Mutating a minibinder against a Methanolobus YbhB/YbcL family protein

The target is a YbhB/YbcL family Raf kinase inhibitor-like protein from Methanolobus.

Target sequence: MRVVSSAFENGETIPAKYTCEGENISPPLQFYDLPSTTMSLVVMVDGIDSSSGTMTHWIVWNIPFVEAIAENSVPGVEGMNGFNEVSYCGPCPSSGTHSYYFMVYALDTRLDLRTGTSRNEVENAMRSHIIDKGELMGKFGKSRA

Starting binder: MKTAEEVIKLIKEEEELDSKEEFEEFVKKNFKDEDEFYEYEHKIYSAMMDALFDGEKLPKTYEEFKELLEKYLKR

The predicted pose of the binder on its target:
Amino acid sequence: MRVVSSAFENGETIPAKYTCEGENISPPLQFYDLPSTTMSLVVMVDGIDSSSGTMTHWIVWNIPFVEAIAENSVPGVEGMNGFNEVSYCGPCPSSGTHSYYFMVYALDTRLDLRTGTSRNEVENAMRSHIIDKGELMGKFGKSRA
Amino acid sequence: MKTAEEVIKLIKEEEELDSKEEFEEFVKKNFKDEDEFYEYEHKIYSAMMDALFDGEKLPKTYEEFKELLEKYLKR
Repeated sequence: MRVVSSAFENGETIPAKYTCEGENISPPLQFYDLPSTTMSLVVMVDGIDSSSGTMTHWIVWNIPFVEAIAENSVPGVEGMNGFNEVSYCGPCPSSGTHSYYFMVYALDTRLDLRTGTSRNEVENAMRSHIIDKGELMGKFGKSRA
Repeated sequence: MKTAEEVIKLIKEEEELDSKEEFEEFVKKNFKDEDEFYEYEHKIYSAMMDALFDGEKLPKTYEEFKELLEKYLKR
């Protein structure tokens, strides 16, 4: 499975629109080569954090078998992010340029989890059901020209 | 290959930089080039994902993070 965005290419700068310096909305995503047996998709957006490893910016599960997700959308059930919100929270580094990973998992089931479920609980529920995954990475930070 | 502790220190140092010039000097000091810096960033993320899907809990402290990274950065 391949994950791309019409808004930025892998390894390139995430437009400010999808960050705290702009509208702070989720970017558009497109998927290729989804397994035909896919029952649901999971999106996890993570940043690197020097103090505890990763920071969750977005987690959404029970996304139906679709080839695209529109920007500023809630395509499934949202979980608790690392900022204690049930939403997308875009890149907002205080300093430096950081990498943000848009992970997408294809599952052979749907998950029976409530809105606001923790990252760890979602991972536990999905682990044995992952049939494919894709990664898209974007960078964002203070202007470095 | 840098150790987990060295990489965490470098990421923390990078997080504190305020300018393009500071970042360029940081990279020149510590890495071959920017690509090598981002390769280490990706290695950390991959190690953390391997740990989480093995059933490890998210680290809450620097020491917990370092211990997980030491275990999972080894290939």

All structures and changes in binding described here are computed predictions, not measurements.

The first trial is H42S+P59F. The binder's His42, on helix 3, lies against the target's Tyr101 and hydrogen-bonds to Glu135, while its loop residue Pro59 rests on the target's Ser52. Predicted binding is greatly reduced, and no reliable complex emerges. Serine is probably too short to replace histidine, and phenylalanine may reshape the loop; either could be responsible.

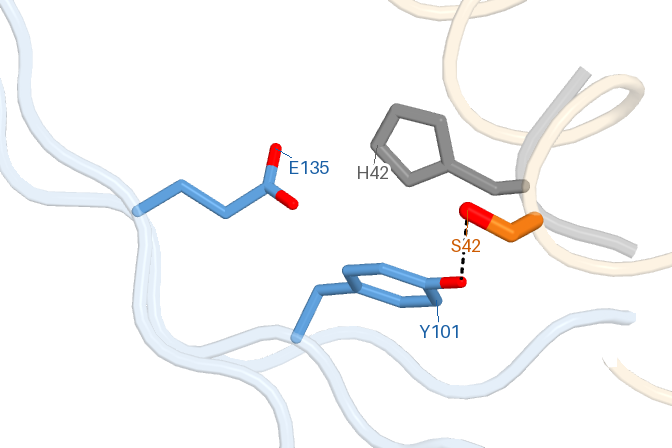
H42S beside the target's Tyr101 and Glu135, with the old side chain gray, the new one orange and target residues blue. In every panel, a dashed line is a polar contact in that particular model; the description keeps to bonds found in a majority of the models.

Trial 2, again from the starting binder, is K20Y+E41F. Lys20, on helix 2, touches the target's Ala145; Glu41, on helix 3, meets its Ile48 and hydrogen-bonds to Ser99. Predicted binding is sharply reduced, with the binder's placement uncertain. Phenylalanine cannot make that hydrogen bond, though the tyrosine may contribute too.

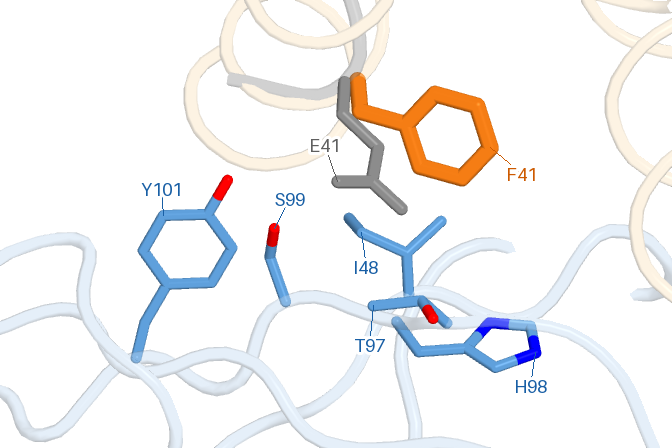
E41F, overlaid on the earlier pose, near the target's Ile48, Ser99 and Tyr101.

Trial 3, E56Y+L58Q, changes two binder loop residues that only graze the target, Glu56 at Asn120 and Leu58 at Thr54. Predicted binding is improved, making this the best design so far. Gln58 hydrogen-bonds to both the backbone and side chain of Thr54, while Tyr56 finds no lasting partner. An amide plausibly suits this polar edge better than leucine, although neither mutation is tested alone.

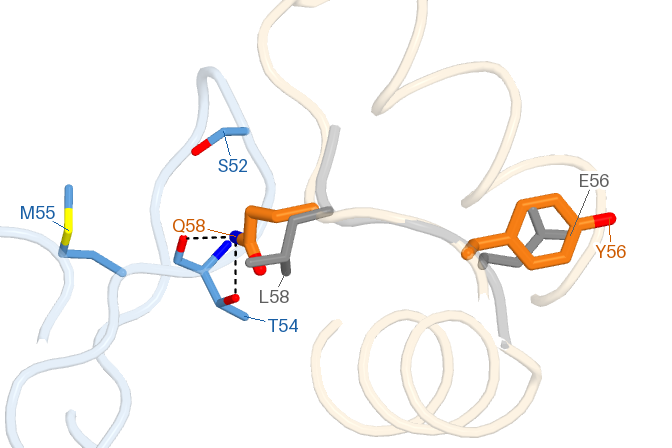
L58Q and E56Y with the target's Ser52, Thr54 and Met55.

Trial 4 adds E15K on helix 1. Glu15 hydrogen-bonds to the target's Ser50, touches His98, makes backbone bonds with Ser95 and Gly96, and sits near the like-charged Asp49. The mutation leaves predicted binding reduced. Lys15 keeps Ser95 and His98 but loses Ser50 and Gly96, and the binder's Gln58 releases Thr54. Reversing the charge apparently cannot make up for the lost hydrogen bonds.

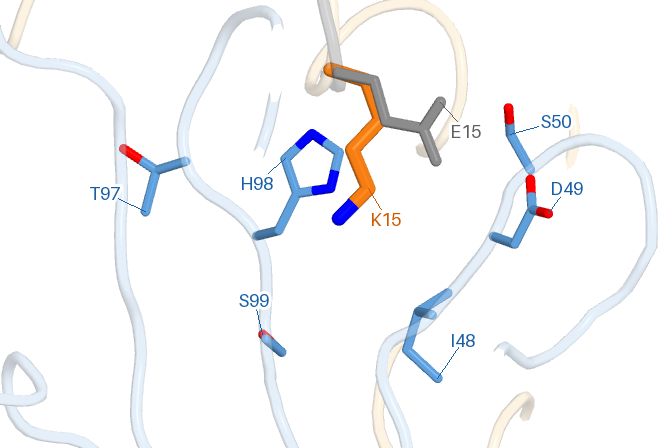
E15K near the target's Asp49, Ser50 and His98.

In trial 5, E15D+E41S shortens both Glu15 and Glu41, which in the best design so far hydrogen-bonds to the target's Ser99 and Tyr101. The result is greatly reduced predicted binding. Asp15 retains Ser50 and Ser95 but loses His98 and Gly96, and Ser41 hardly reaches its partners. Insufficient length at either position could explain it.

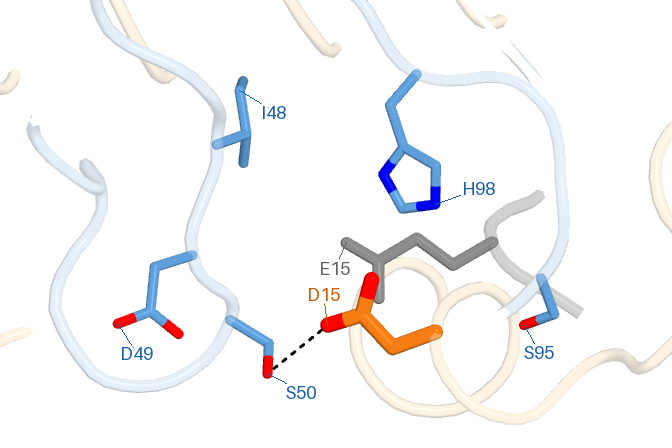
E15D near the target's Asp49, Ser50 and His98.

Trial 6 is F23Y+T61L. Phe23, on helix 2, brushes the target's Arg144, and the loop residue Thr61 brushes its Ser51. Predicted binding is much reduced. Tyr23 settles against the target's Gly96 and Ser143, Leu61 has no consistent contact, and the binder loses backbone bonds to Gly96 and Arg127. Such scattered losses suggest a shifted pose.

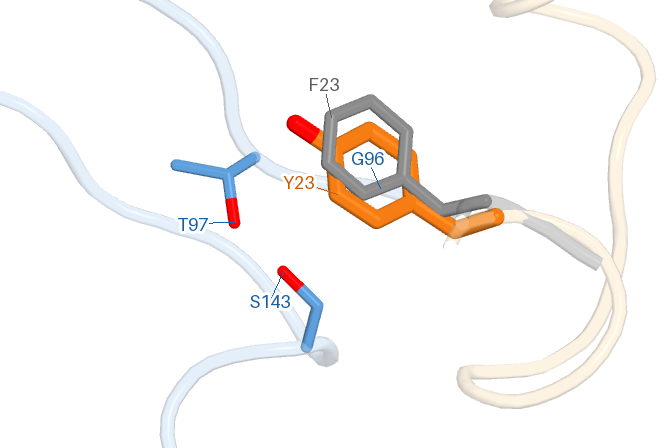
F23Y near the target's Gly96, Thr97 and Ser143, with the old binder overlaid on the new pose.

Trial 7, H42Y, replaces the histidine bonded to the target's Glu135. Predicted binding is reduced. Tyr42 keeps a hydrogen bond to Glu135 and presses against both it and Tyr101, so the contacts do not explain the loss.

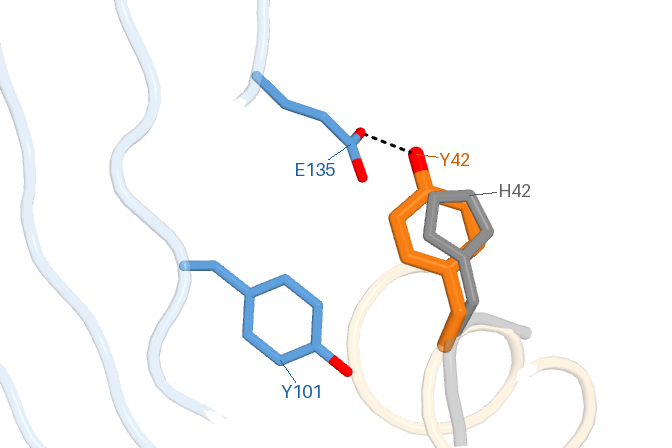
H42Y beside the target's Tyr101 and Glu135.

Trial 8 makes M49N+L52E on helix 3. Met49 lightly touches the target's Asp46, Tyr105 and Arg119, and Leu52 skims Thr54, Arg119, Glu123 and Arg127. Here predicted binding is reduced. Asn49 gains a hydrogen bond to Tyr105, but Glu52 lands against Glu123, where repulsion between the acids may outweigh that gain.

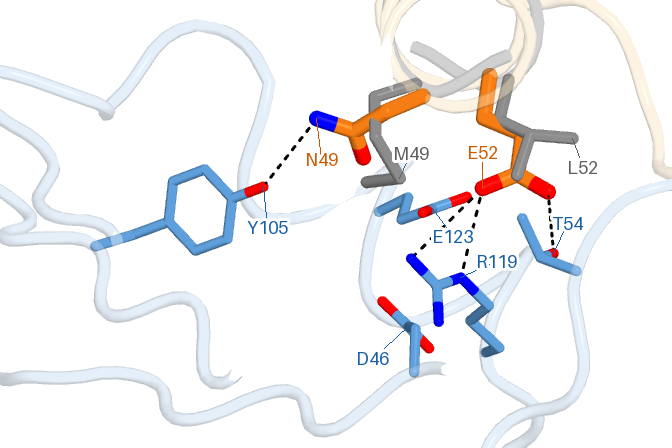
L52E and M49N near the target's Asp46, Tyr105, Arg119 and Glu123.

Trial 9 is Y45F+P59S. Tyr45, on helix 3, nestles among the target's Ile48, Thr54, Tyr101 and Met103 and hydrogen-bonds to Asp46; Pro59 rests on Ser52. Predicted binding is greatly reduced, and the binder finds no convincing position. Removing the hydroxyl may strand Asp46 without a partner, but a loop loosened by losing proline is also plausible.

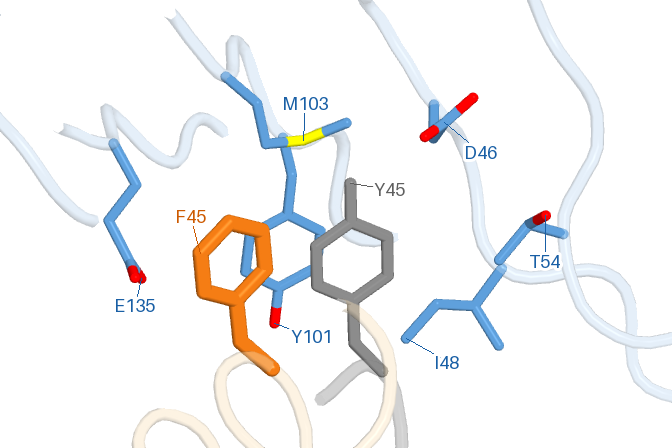
Y45F among the target's Asp46, Ile48, Thr54, Tyr101 and Met103.

Trial 10, E15Q, alters the binder glutamate that bonds to the target's Ser50 and lies close to Asp49. Predicted binding is greatly improved, and this becomes the best design so far. Gln15 hydrogen-bonds to the backbone of Ile48 and keeps Ser95, Gly96 and His98. Unlike lysine or aspartate, glutamine preserves glutamate's shape, and it probably relieves repulsion from Asp49 while offering a hydrogen-bond donor.

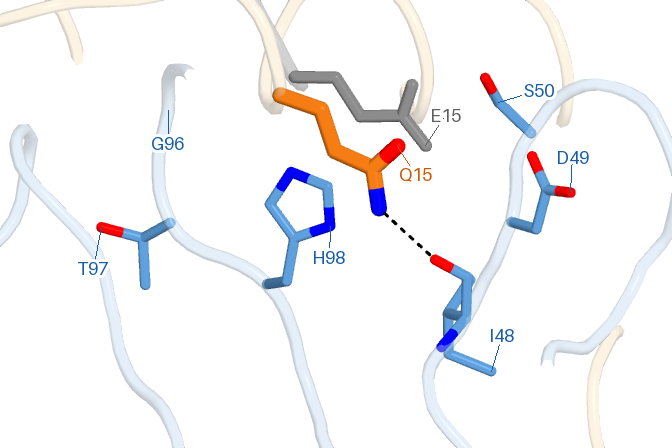
E15Q near the target's Ile48, Asp49, Ser50, Gly96 and His98.

Trial 11 adds Y38W on helix 3, where Tyr38 leans on the target's Lys139. Predicted binding is essentially unchanged, and the mutation is set aside. Trp38 keeps Lys139 and also reaches Thr97, suggesting that either ring serves.

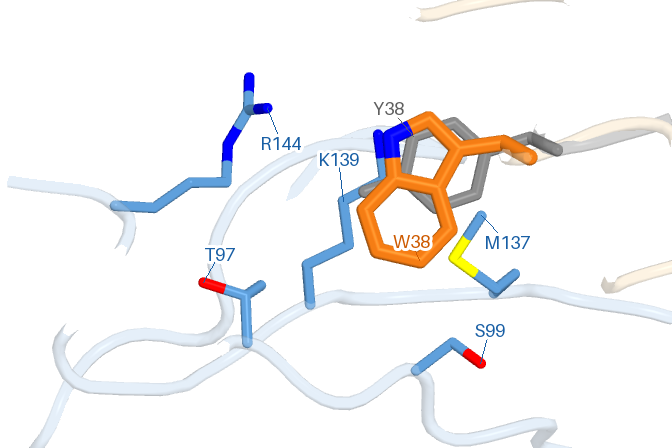
Y38W near the target's Thr97 and Lys139.

Trial 12, F23E+Y38D, swaps two binder rings for acids: Phe23, now against the target's Arg144, and Tyr38, against Lys139. Predicted binding is reduced. Each acid forms a salt bridge with its basic neighbor, and Glu23 also hydrogen-bonds to the target's Thr97 and Ser143. Charge pairs that compete with water may be worth less than the aromatic packing they replace.

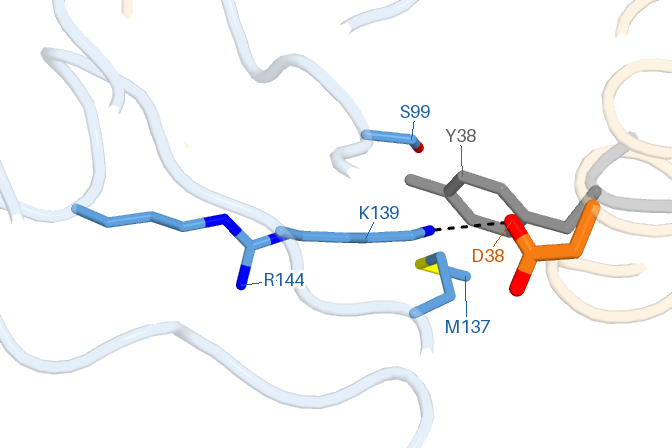
Y38D near the target's Lys139 and Arg144.

Trial 13 is K20Q+K57Q. Lys20 shares a backbone hydrogen bond with the target's Ser143, and the loop residue Lys57 grazes its Asn120. Together they give reduced predicted binding. Gln20 trades the backbone bond for contact with Arg144, and Gln57 hydrogen-bonds to Asn120. These contacts offer no clear explanation.

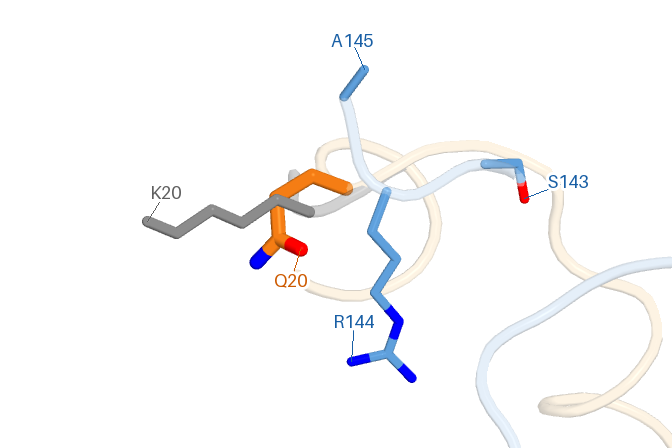
K20Q near the target's Ser143, Arg144 and Ala145.

Trial 14, P59D, replaces a proline that now only skims the target's Ser52. Predicted binding is sharply reduced. Asp59 holds no contact, and the neighboring Gln58 loses its hydrogen bonds to the target's Ser52 and Thr54. Proline probably keeps the loop in shape, which would also fit the phenylalanine and serine variants.

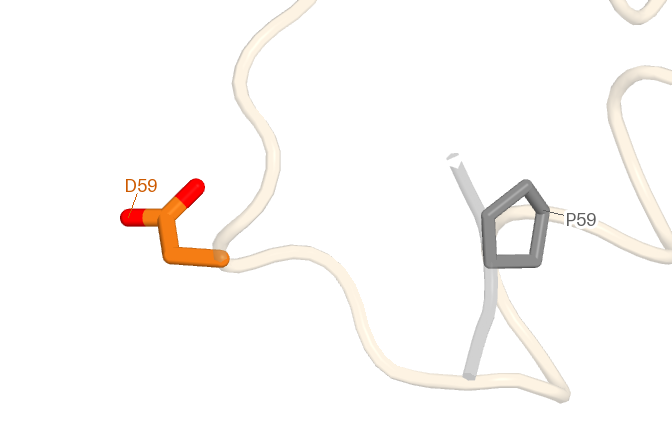
P59D, with the old binder overlaid on the new pose and no target residue close enough to draw.

Trial 15 makes Y38S, removing the binder ring that leans on the target's Lys139. This leaves predicted binding greatly reduced. Ser38 makes no stable contact, and the binder's Glu34 loses its salt bridge to Lys139. A large ring may support that lysine, a role aspartate's charge perhaps partly fills.

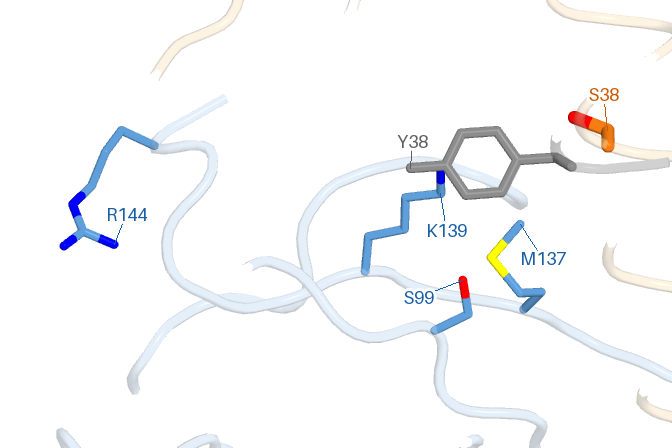
Y38S near the target's Ser99, Met137 and Lys139.

Trial 16 is Y38W+K43G, both on helix 3. Tyr38 lies against the target's Lys139, while Lys43 has no regular partner on the target. Predicted binding is improved, giving a new best design so far. Trp38 again meets Thr97 and Lys139, and Gly43 stays out of contact. Since Y38W alone was neutral, K43G seems to matter, by itself or with the tryptophan, but the contacts do not show why.

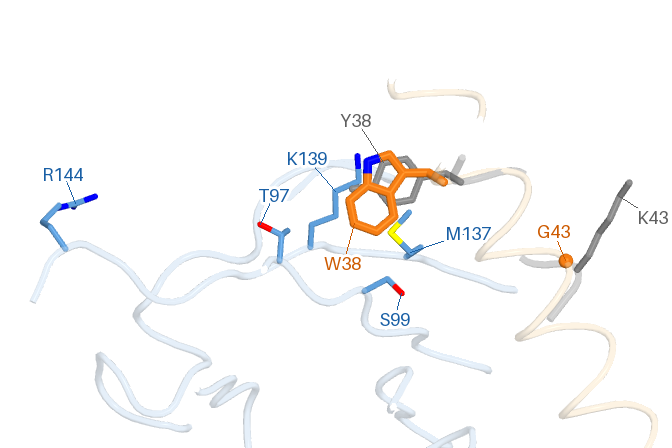
Y38W and K43G with the target's Thr97, Met137 and Lys139.

Trial 17 adds E41Y+H42A. Glu41 hydrogen-bonds to the target's Ser99 and Tyr101, and His42 to its Glu135. Predicted binding is greatly reduced. Tyr41 lies along Ile48, His98 and Ser99 and bonds to the Ser99 backbone, while Ala42 scarcely meets Tyr101. The lost hydrogen bonds to Tyr101 and Glu135 are a likely cause, though the two mutations cannot be separated.

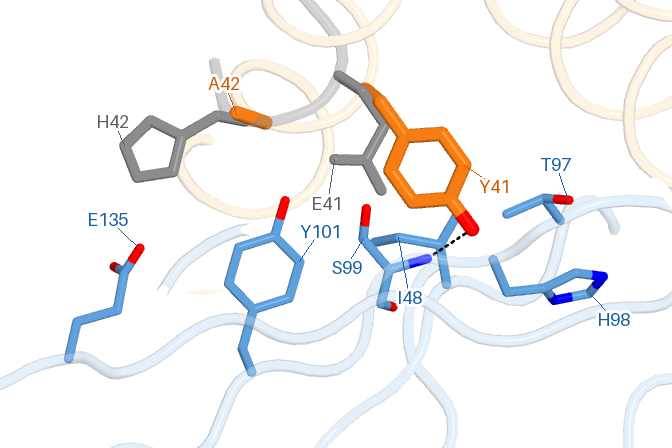
E41Y and H42A near the target's Ile48, Ser99, Tyr101 and Glu135.

Trial 18 is L52M, where the binder's leucine lightly contacts the target's Thr54, Glu123 and Arg127. Predicted binding is reduced. Met52 sits against Glu123 and makes a backbone hydrogen bond to Arg127, so the contacts leave the loss unexplained. Because methionine is neutral, charge cannot be the only consideration here.

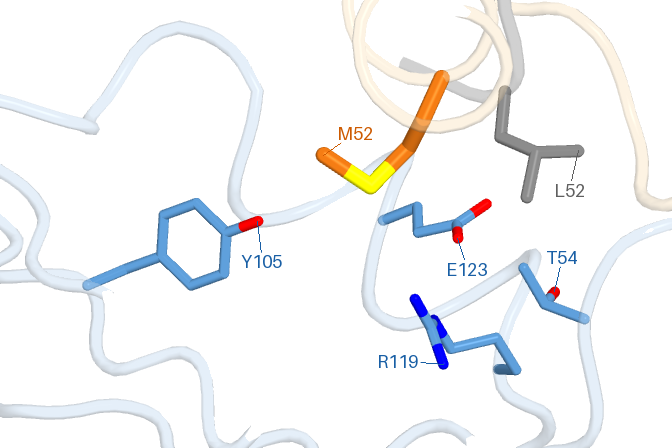
L52M near the target's Thr54, Arg119 and Glu123.

The best design overall comes from trial 16 and carries E15Q+Y38W+K43G+E56Y+L58Q. Its modelled interface is confident, and its predicted binding is greatly improved over the start.

Final binder: MKTAEEVIKLIKEEQELDSKEEFEEFVKKNFKDEDEFWEYEHGIYSAMMDALFDGYKQPKTYEEFKELLEKYLKR

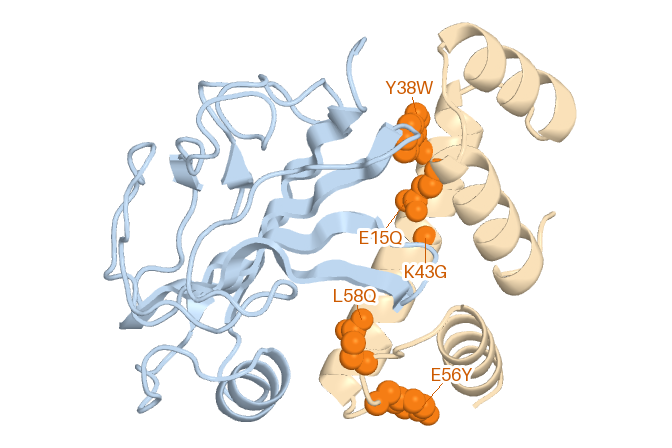
The final complex, with the target pale blue, the binder pale orange and the side chains that differ from the start as orange spheres.

Against this target, the predictions favor an aromatic core bordered by well-placed hydrogen bonds. The binder's Tyr45 lies among the target's Ile48, Thr54, Tyr101 and Met103 and bonds to Asp46. Two binder phenylalanines, never mutated, extend the core: Phe53 against the target's Met44, Tyr105, Met126 and Ile130, and Phe65 against Ser50, Ser52 and Gly53.

Around that core, the predictions favor a neutral glutamine at binder position 15 beside the target's Asp49, and a large ring at 38 against Lys139. They support keeping Glu41 for the target's Ser99 and Tyr101, His42 for Glu135, and Leu52 near Glu123. The binder's loop does best with Gln58 bonding to the target's Thr54 and Pro59 beside it. Gly43 and Tyr56 come along without an evident interface role.

The predictions argue against a charge at binder position 15, a small side chain at 38 and losing Pro59. Less certainly, because the mutations came in pairs, they disfavor shortening Glu41 or His42, removing the Tyr45 hydroxyl and placing an acid next to the target's Glu123. Extra contacts alone do not ensure better predicted binding.